Biochemist: How does the starting design, a 66-residue minibinder, sit on its target, methylmalonyl-CoA epimerase from Bacillaceae?

Target: MENKVDHIGIAVHSIEKALSFYIDVLKLDLLGFEEVTIQQVKVAFLHAGNTKIELLEPTSQDSPIAKFLAKKGEGIHHIAFGVKNIESRLQEIKELGLPLIDEKPRQGAADMEIAFIHPKAANNVLIELCEKKRGER

Starting design: SSSSSDSDASAVWDNAENLRQQVEVAAAAAAARRRPGTTPQSRKMRREWKERRRARKSGKSSKEEQ

This is the structural model for those sequences.
Amino acid sequence: MENKVDHIGIAVHSIEKALSFYIDVLKLDLLGFEEVTIQQVKVAFLHAGNTKIELLEPTSQDSPIAKFLAKKGEGIHHIAFGVKNIESRLQEIKELGLPLIDEKPRQGAADMEIAFIHPKAANNVLIELCEKKRGER
Amino acid sequence: SSSSSDSDASAVWDNAENLRQQVEVAAAAAAARRRPGTTPQSRKMRREWKERRRARKSGKSSKEEQ
């Protein structure tokens, strides 16, 4: 689906403490947890209508999320938008003179291509573009 | 968090290496999102969280304010 929020990543100190707001107050569905060992992050996935919330908890001080928390506190880490024709979208952004981190897409999940826009382009918010390839199910 | 209290508000973004590290976390989380809750480890973590949540509510009895 084009131009929709695919997910919002939120840096938190503790998923266990943060989850009660999303589940008990906002009544969102807990989809599950994953640990991304290489990045030293635990993730909780929540379904929120037609988008997802991803709570990101560092599992060590070496985690990039721990560094984010030390500098900015808890809050939105990144927002991802689903797009079509991600290569063309990146070219359009480049032609507008906006700073890109990734000028070409990179592989995300097996069925996803992703690219990041520099936070300076978007009010100090890290923006991700993502596109599901043909295997979107 | 909505305030401008962090005098170095763009500090995590100012250093190219720090920014790259944040990008790698976001990208790695995307890979994990493919099928959340479907791995044995994910089921174990969810079960453990539910048990702790249940124990917290049960340990403070049904009159728990949460």

Structural biologist: Its first helix leans on target Phe68, its second runs across target His77 and Phe116, and its third covers target Leu30 and Phe33. All structures and outcomes here are computed, not measured.

Biochemist: What do glycine in place of binder Ala11, isoleucine in place of Val12 and phenylalanine in place of Trp49 do?

Structural biologist: Predicted stability hardly changes, so the starting design stays. Ile12 keeps valine's contacts, and Phe49 loses target Glu16 but still covers tryptophan's hydrophobic patch.

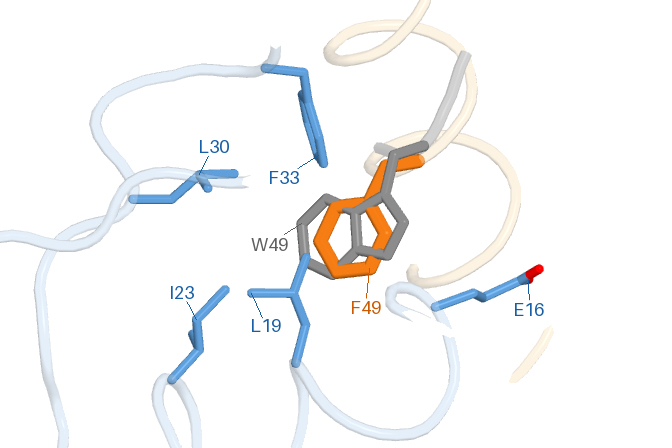
Phenylalanine (orange) in place of Trp49 (gray), with target Glu16, Ile23 and Phe33 (blue). In every panel, a dashed line is a polar contact in that particular model; only those that persist from model to model count as bonds in the text.

Biochemist: And asparagine in place of Ala9, with glutamine in place of Arg46?

Structural biologist: This mutant is about as likely to bind, by the model, and isn't kept. Gln46 still touches target Leu30 and Phe33, so arginine's hydrogen bond to the target's Leu31 backbone looks dispensable.

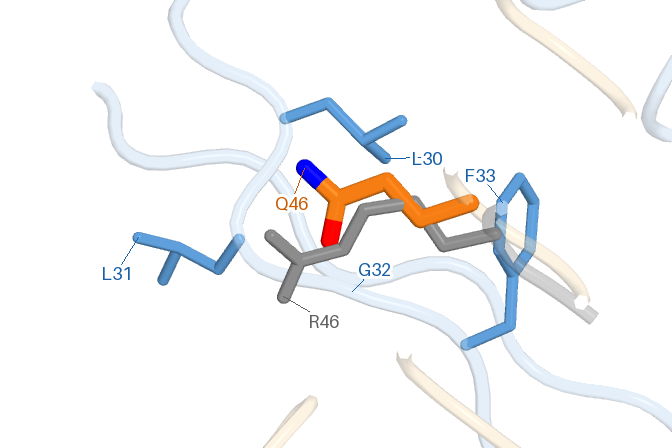
Glutamine in place of Arg46, with target Leu30, Leu31 and Phe33.

Biochemist: Glutamine in place of Leu19, phenylalanine in place of Ala28 and lysine in place of Arg52?

Structural biologist: Together they are predicted to destabilize the complex. Gln19 loses target Pro119, and Lys52 loses the salt bridge to target Glu16, perhaps outweighing Phe28's added contacts.

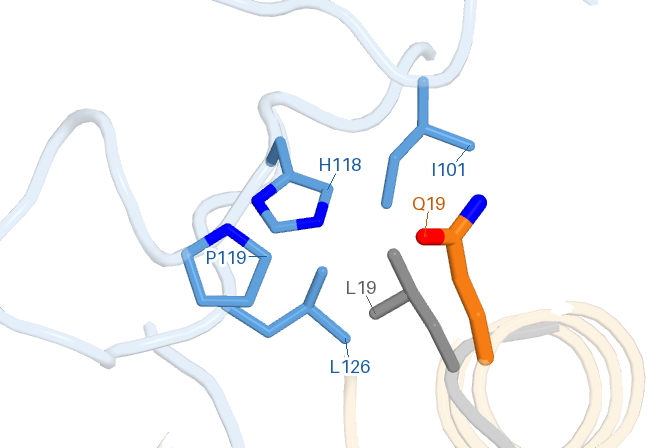
Glutamine in place of Leu19, with target Ile101, His118 and Pro119.

Biochemist: What about glycine in place of Ser42 and methionine in place of Arg46?

Structural biologist: The pair is predicted to stabilize the complex, giving the best design so far. Both positions give up hydrogen bonds to the target's backbone, while binder Thr39 gains contact with target Glu34. Methionine plausibly suits the target's nonpolar Leu30 and Phe33, though either mutation could be responsible.

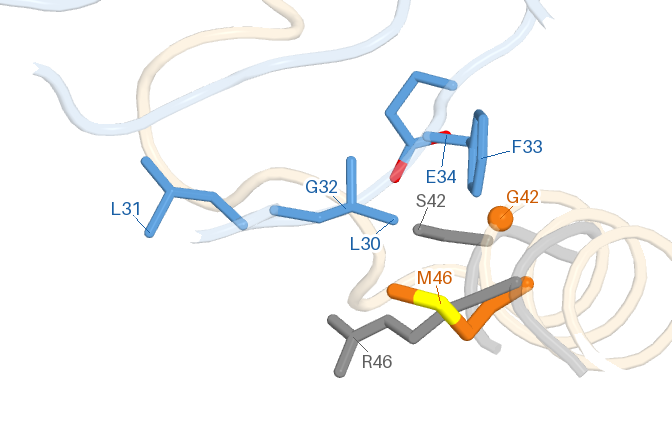
Methionine in place of Arg46 and glycine in place of Ser42, with target Leu30, Phe33 and Glu34.

Biochemist: Glutamate in place of Ser4, arginine in place of Ala27 and glycine in place of Pro36?

Structural biologist: Binding becomes more likely, by the model, and all three carry forward. Arg27 keeps target Phe116 and reaches target Arg106, despite their like charges. Glu4 and Gly36 make little or no contact, so the cause is unclear.

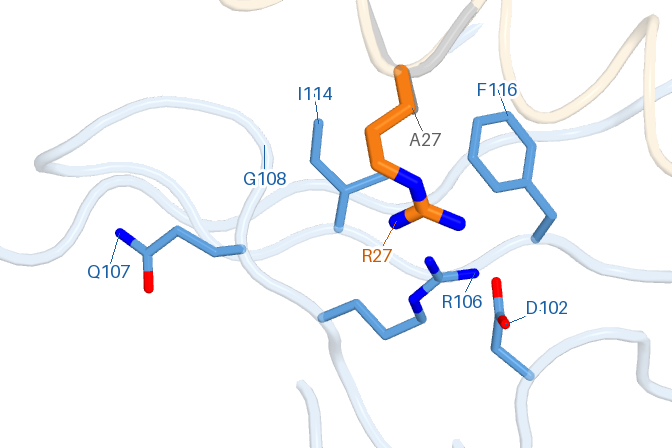
Arginine in place of Ala27, with target Asp102, Arg106 and Phe116.

Biochemist: Asparagine in place of Ala11, plus leucine in place of Val12?

Structural biologist: Predicted stability holds level, and neither is kept. Leucine meets target Phe68, Lys71 and Lys72 just as valine does, while Asn11 finds no steady partner.

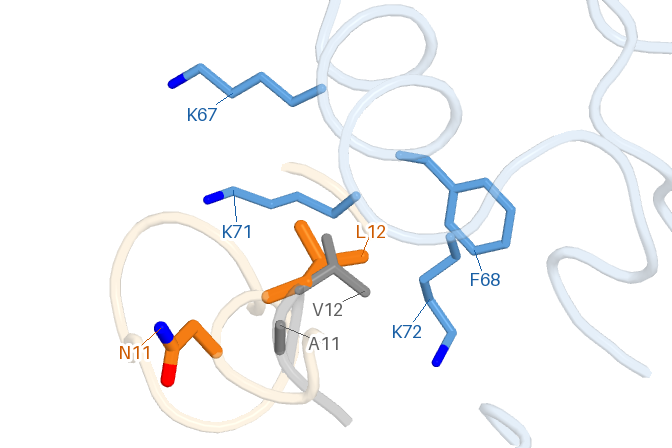
Leucine in place of Val12 and asparagine in place of Ala11, with target Phe68, Lys71 and Lys72.

Biochemist: How about histidine in place of both Ala31 and Gly37, with tyrosine in place of Thr38?

Structural biologist: That mutant is less likely to bind, by the model. His31 and Tyr38 add contacts, but binder loop residues 37 to 39 lose their backbone hydrogen bonds to target Glu34, which may matter more.

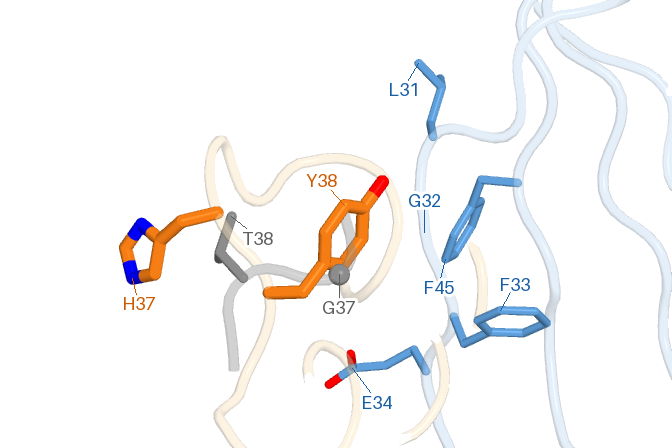
Tyrosine in place of Thr38 and histidine in place of Gly37, with target Glu34 and Phe45.

Biochemist: Valine in place of Gln22 and isoleucine in place of Met46?

Structural biologist: They are predicted to destabilize the complex greatly. Valine cannot reproduce glutamine's hydrogen bonds to the target's His77 and Pro64 backbone. Ile46 also loses target Leu30, so the blame may be shared.

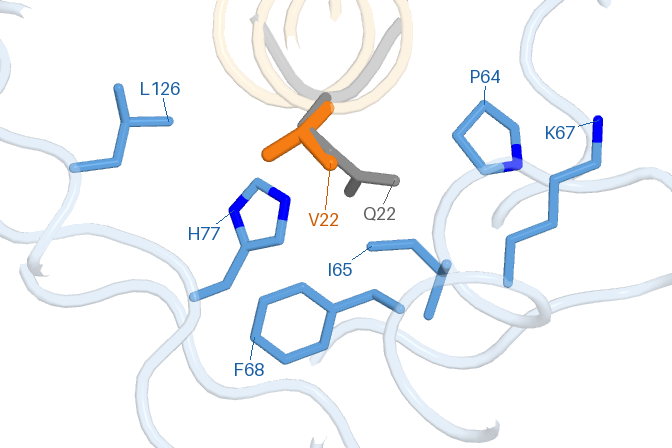
Valine in place of Gln22, with target Pro64, Phe68 and His77.

Biochemist: Proline in place of Ala9 and asparagine in place of Gln22?

Structural biologist: The predicted effect is negligible, so the best design so far stands. Pro9 has no steady contact. Asn22 loses target Phe68 but preserves glutamine's hydrogen bonds, suggesting that those are what this position needs.

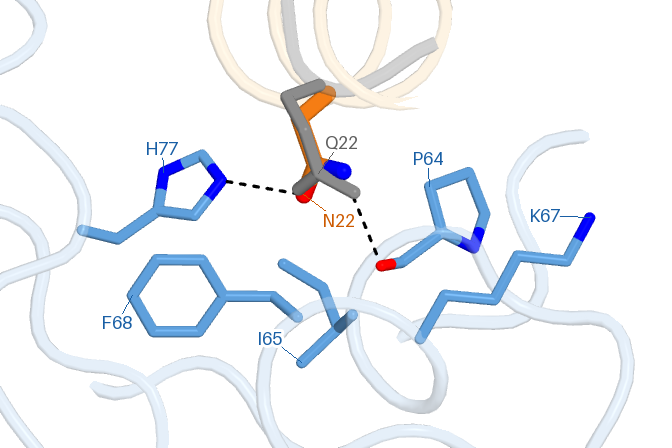
Asparagine in place of Gln22, with target Pro64, Phe68 and His77.

Biochemist: And methionine in place of both Ser10 and Val25?

Structural biologist: Binding is about equally likely, by the model, and neither stays. Met10 reaches target Lys120 and Asn124, and Met25 adds target Val41, Leu56 and His77, without evident benefit.

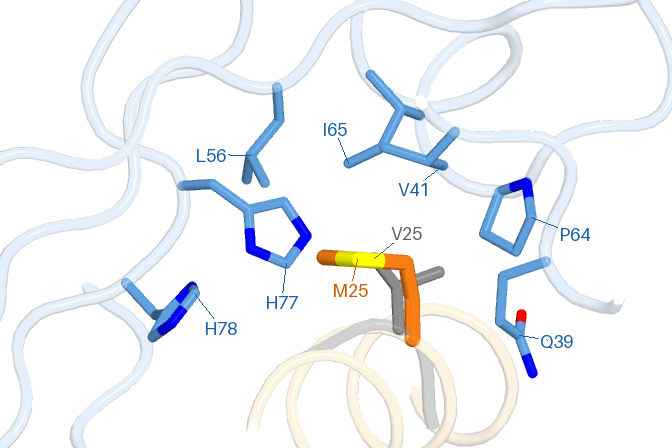
Methionine in place of Val25, with target Val41, Leu56 and His77.

Biochemist: Histidine in place of Thr39, with serine in place of Met46?

Structural biologist: This mutant is far less likely to bind, by the model. The binder loop loses its hydrogen bonds to target Glu34, and small, polar serine only grazes target Leu30 and Phe33. Both losses could contribute.

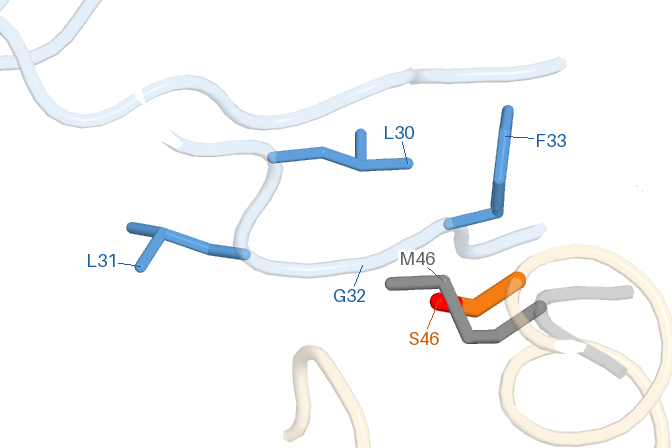
Serine in place of Met46, with target Leu30 and Phe33.

Biochemist: Tryptophan in place of Gln22, isoleucine in place of Glu24 and arginine in place of Gly36?

Structural biologist: A large destabilization is predicted. Trp22 loses the hydrogen bond to target Pro64 and may crowd binder Val12 and Trp13, which leave target Phe68. Ile24 forfeits a salt bridge to target Arg106, and Arg36 brings like charge near target Lys52.

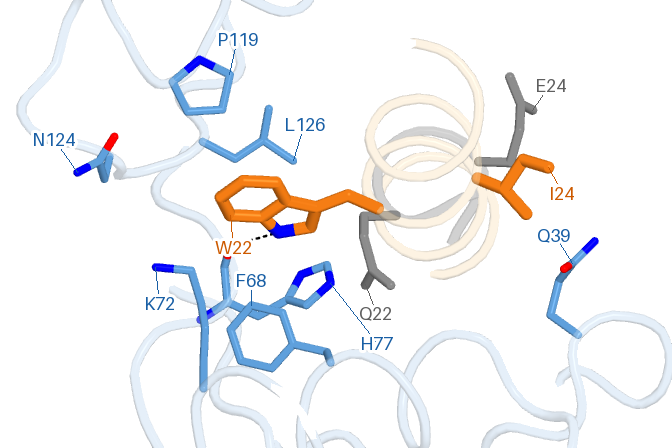
Tryptophan in place of Gln22 and isoleucine in place of Glu24, with target Gln39, Phe68 and His77.

Biochemist: What of glutamate in place of Leu19 and alanine in place of Arg27?

Structural biologist: By the model, they make binding less likely. Glu19 hydrogen-bonds to target His118 but abandons the target's nonpolar Ile101 and Pro119, which probably prefer leucine. Ala27 loses target Arg106, so the effects can't be separated.

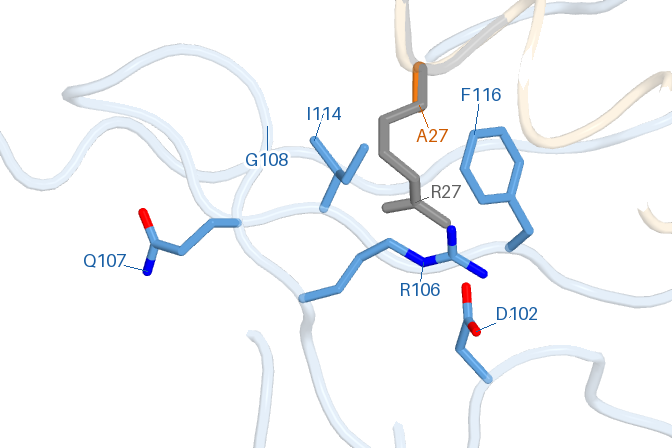
Alanine in place of Arg27, with target Asp102, Arg106 and Phe116.

Biochemist: Threonine in place of Ala26 and isoleucine in place of Ala30?

Structural biologist: These are predicted to destabilize the complex. Thr26 keeps target His78 and Phe116, and Ile30 adds target Ala109 and Ile114, but binder Val23 loses target Leu126. Branched side chains may fit poorly here, and they favor helices less than alanine does.

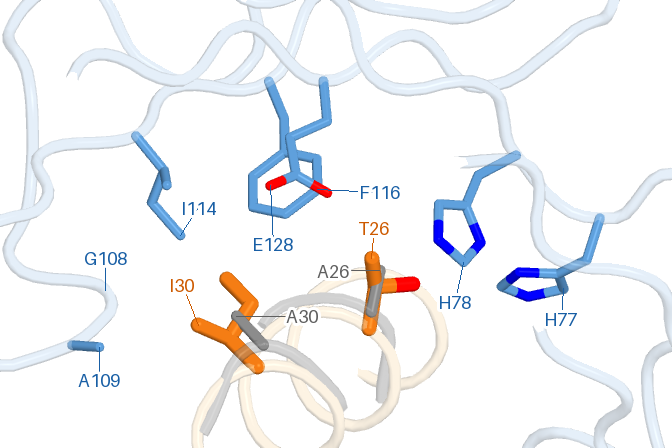
Threonine in place of Ala26 and isoleucine in place of Ala30, with target His78, Ile114 and Phe116.

Biochemist: Leucine in place of Ala29, with glutamine in place of Arg35?

Structural biologist: They are predicted to stabilize the complex, and both join the best design so far. Where alanine only brushes target Glu54, leucine reaches target Val43 and Leu56, plausibly filling hydrophobic space. Gln35 settles against target Glu34 and may also help.

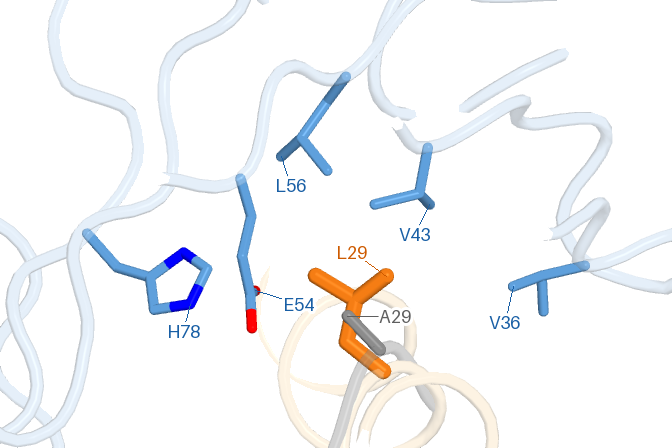
Leucine in place of Ala29, with target Val43, Glu54 and Leu56.

Biochemist: Proline in place of Ala9 and glutamine in place of Thr38?

Structural biologist: Predicted stability is much the same, so neither is adopted. Pro9 only skims the target. Residue 38 bonds to target Glu34 through its backbone, which glutamine can do too.

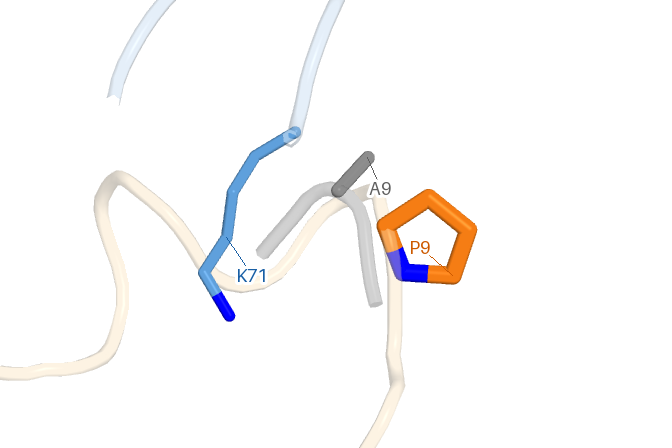
Proline in place of Ala9, with target Lys71 and the old binder laid onto the new pose.

Biochemist: Phenylalanine in place of Gln21 and tryptophan in place of Gly37?

Structural biologist: The model makes this mutant far less likely to bind. Phe21 cannot hydrogen-bond to target Lys67, and binder residues 37 and 38 lose their backbone bonds to target Glu34. The loop may need glycine's flexibility.

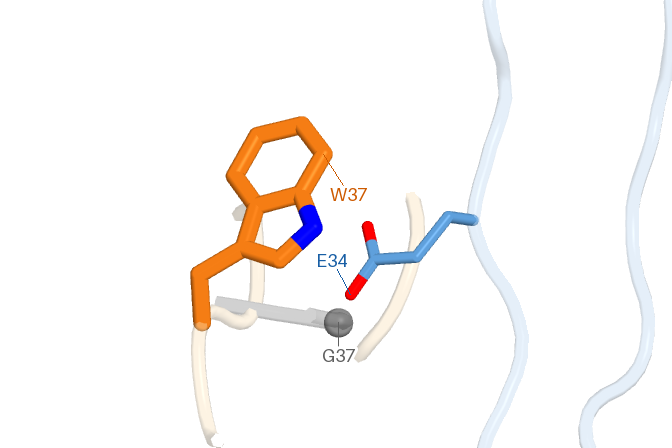
Tryptophan in place of Gly37, with target Glu34 and the old binder laid onto the new pose.

Biochemist: Arginine in place of Lys44 and tyrosine in place of Trp49?

Structural biologist: No real change in stability is predicted, and neither is kept. Arg44 has no steady partner, while Tyr49 covers tryptophan's patch and adds target Glu16, suggesting that various aromatic rings serve.

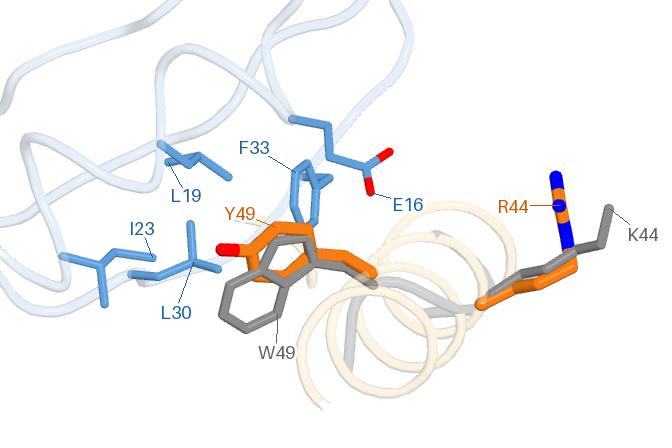
Tyrosine in place of Trp49 and arginine in place of Lys44, with target Glu16, Ile23 and Phe33.

Biochemist: Which design is best overall?

Structural biologist: The one carrying Glu4, Arg27, Leu29, Gln35, Gly36, Gly42 and Met46. By the model, it is far more likely to bind than the start.

Final design: SSSESDSDASAVWDNAENLRQQVEVARALAAARRQGGTTPQGRKMMREWKERRRARKSGKSSKEEQ

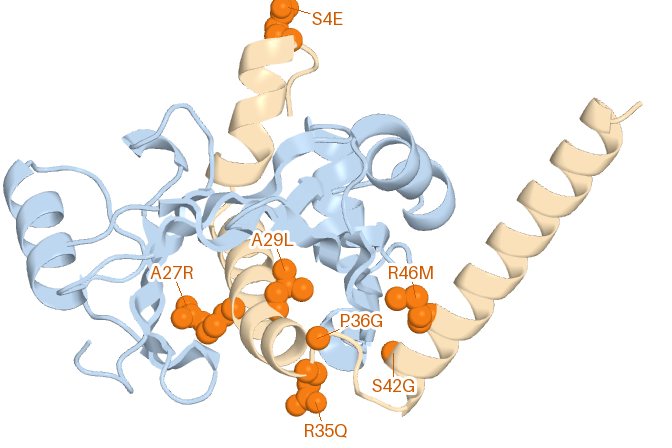
The final complex, with the target pale blue, the binder pale orange and mutated side chains as orange spheres.

Biochemist: So what does this target want from a binder?

Structural biologist: The mutations come in groups, so individual roles are inferred. The predictions favor hydrophobic side chains at binder position 19 against target Ile101 and Pro119, at 29 against target Val43 and Leu56, and at 46, preferably methionine, against target Leu30 and Phe33, beside an aromatic at 49. They also favor glutamine or asparagine at 22 for target Pro64 and His77, glutamine at 21 for target Lys67, alanine at 26 and 30, and a loop whose Gly37 and Thr39 hold target Glu34. They argue against polar residues at 19, bulk at 37, and trading the hydrogen bonds of position 22 or the loop for extra contact.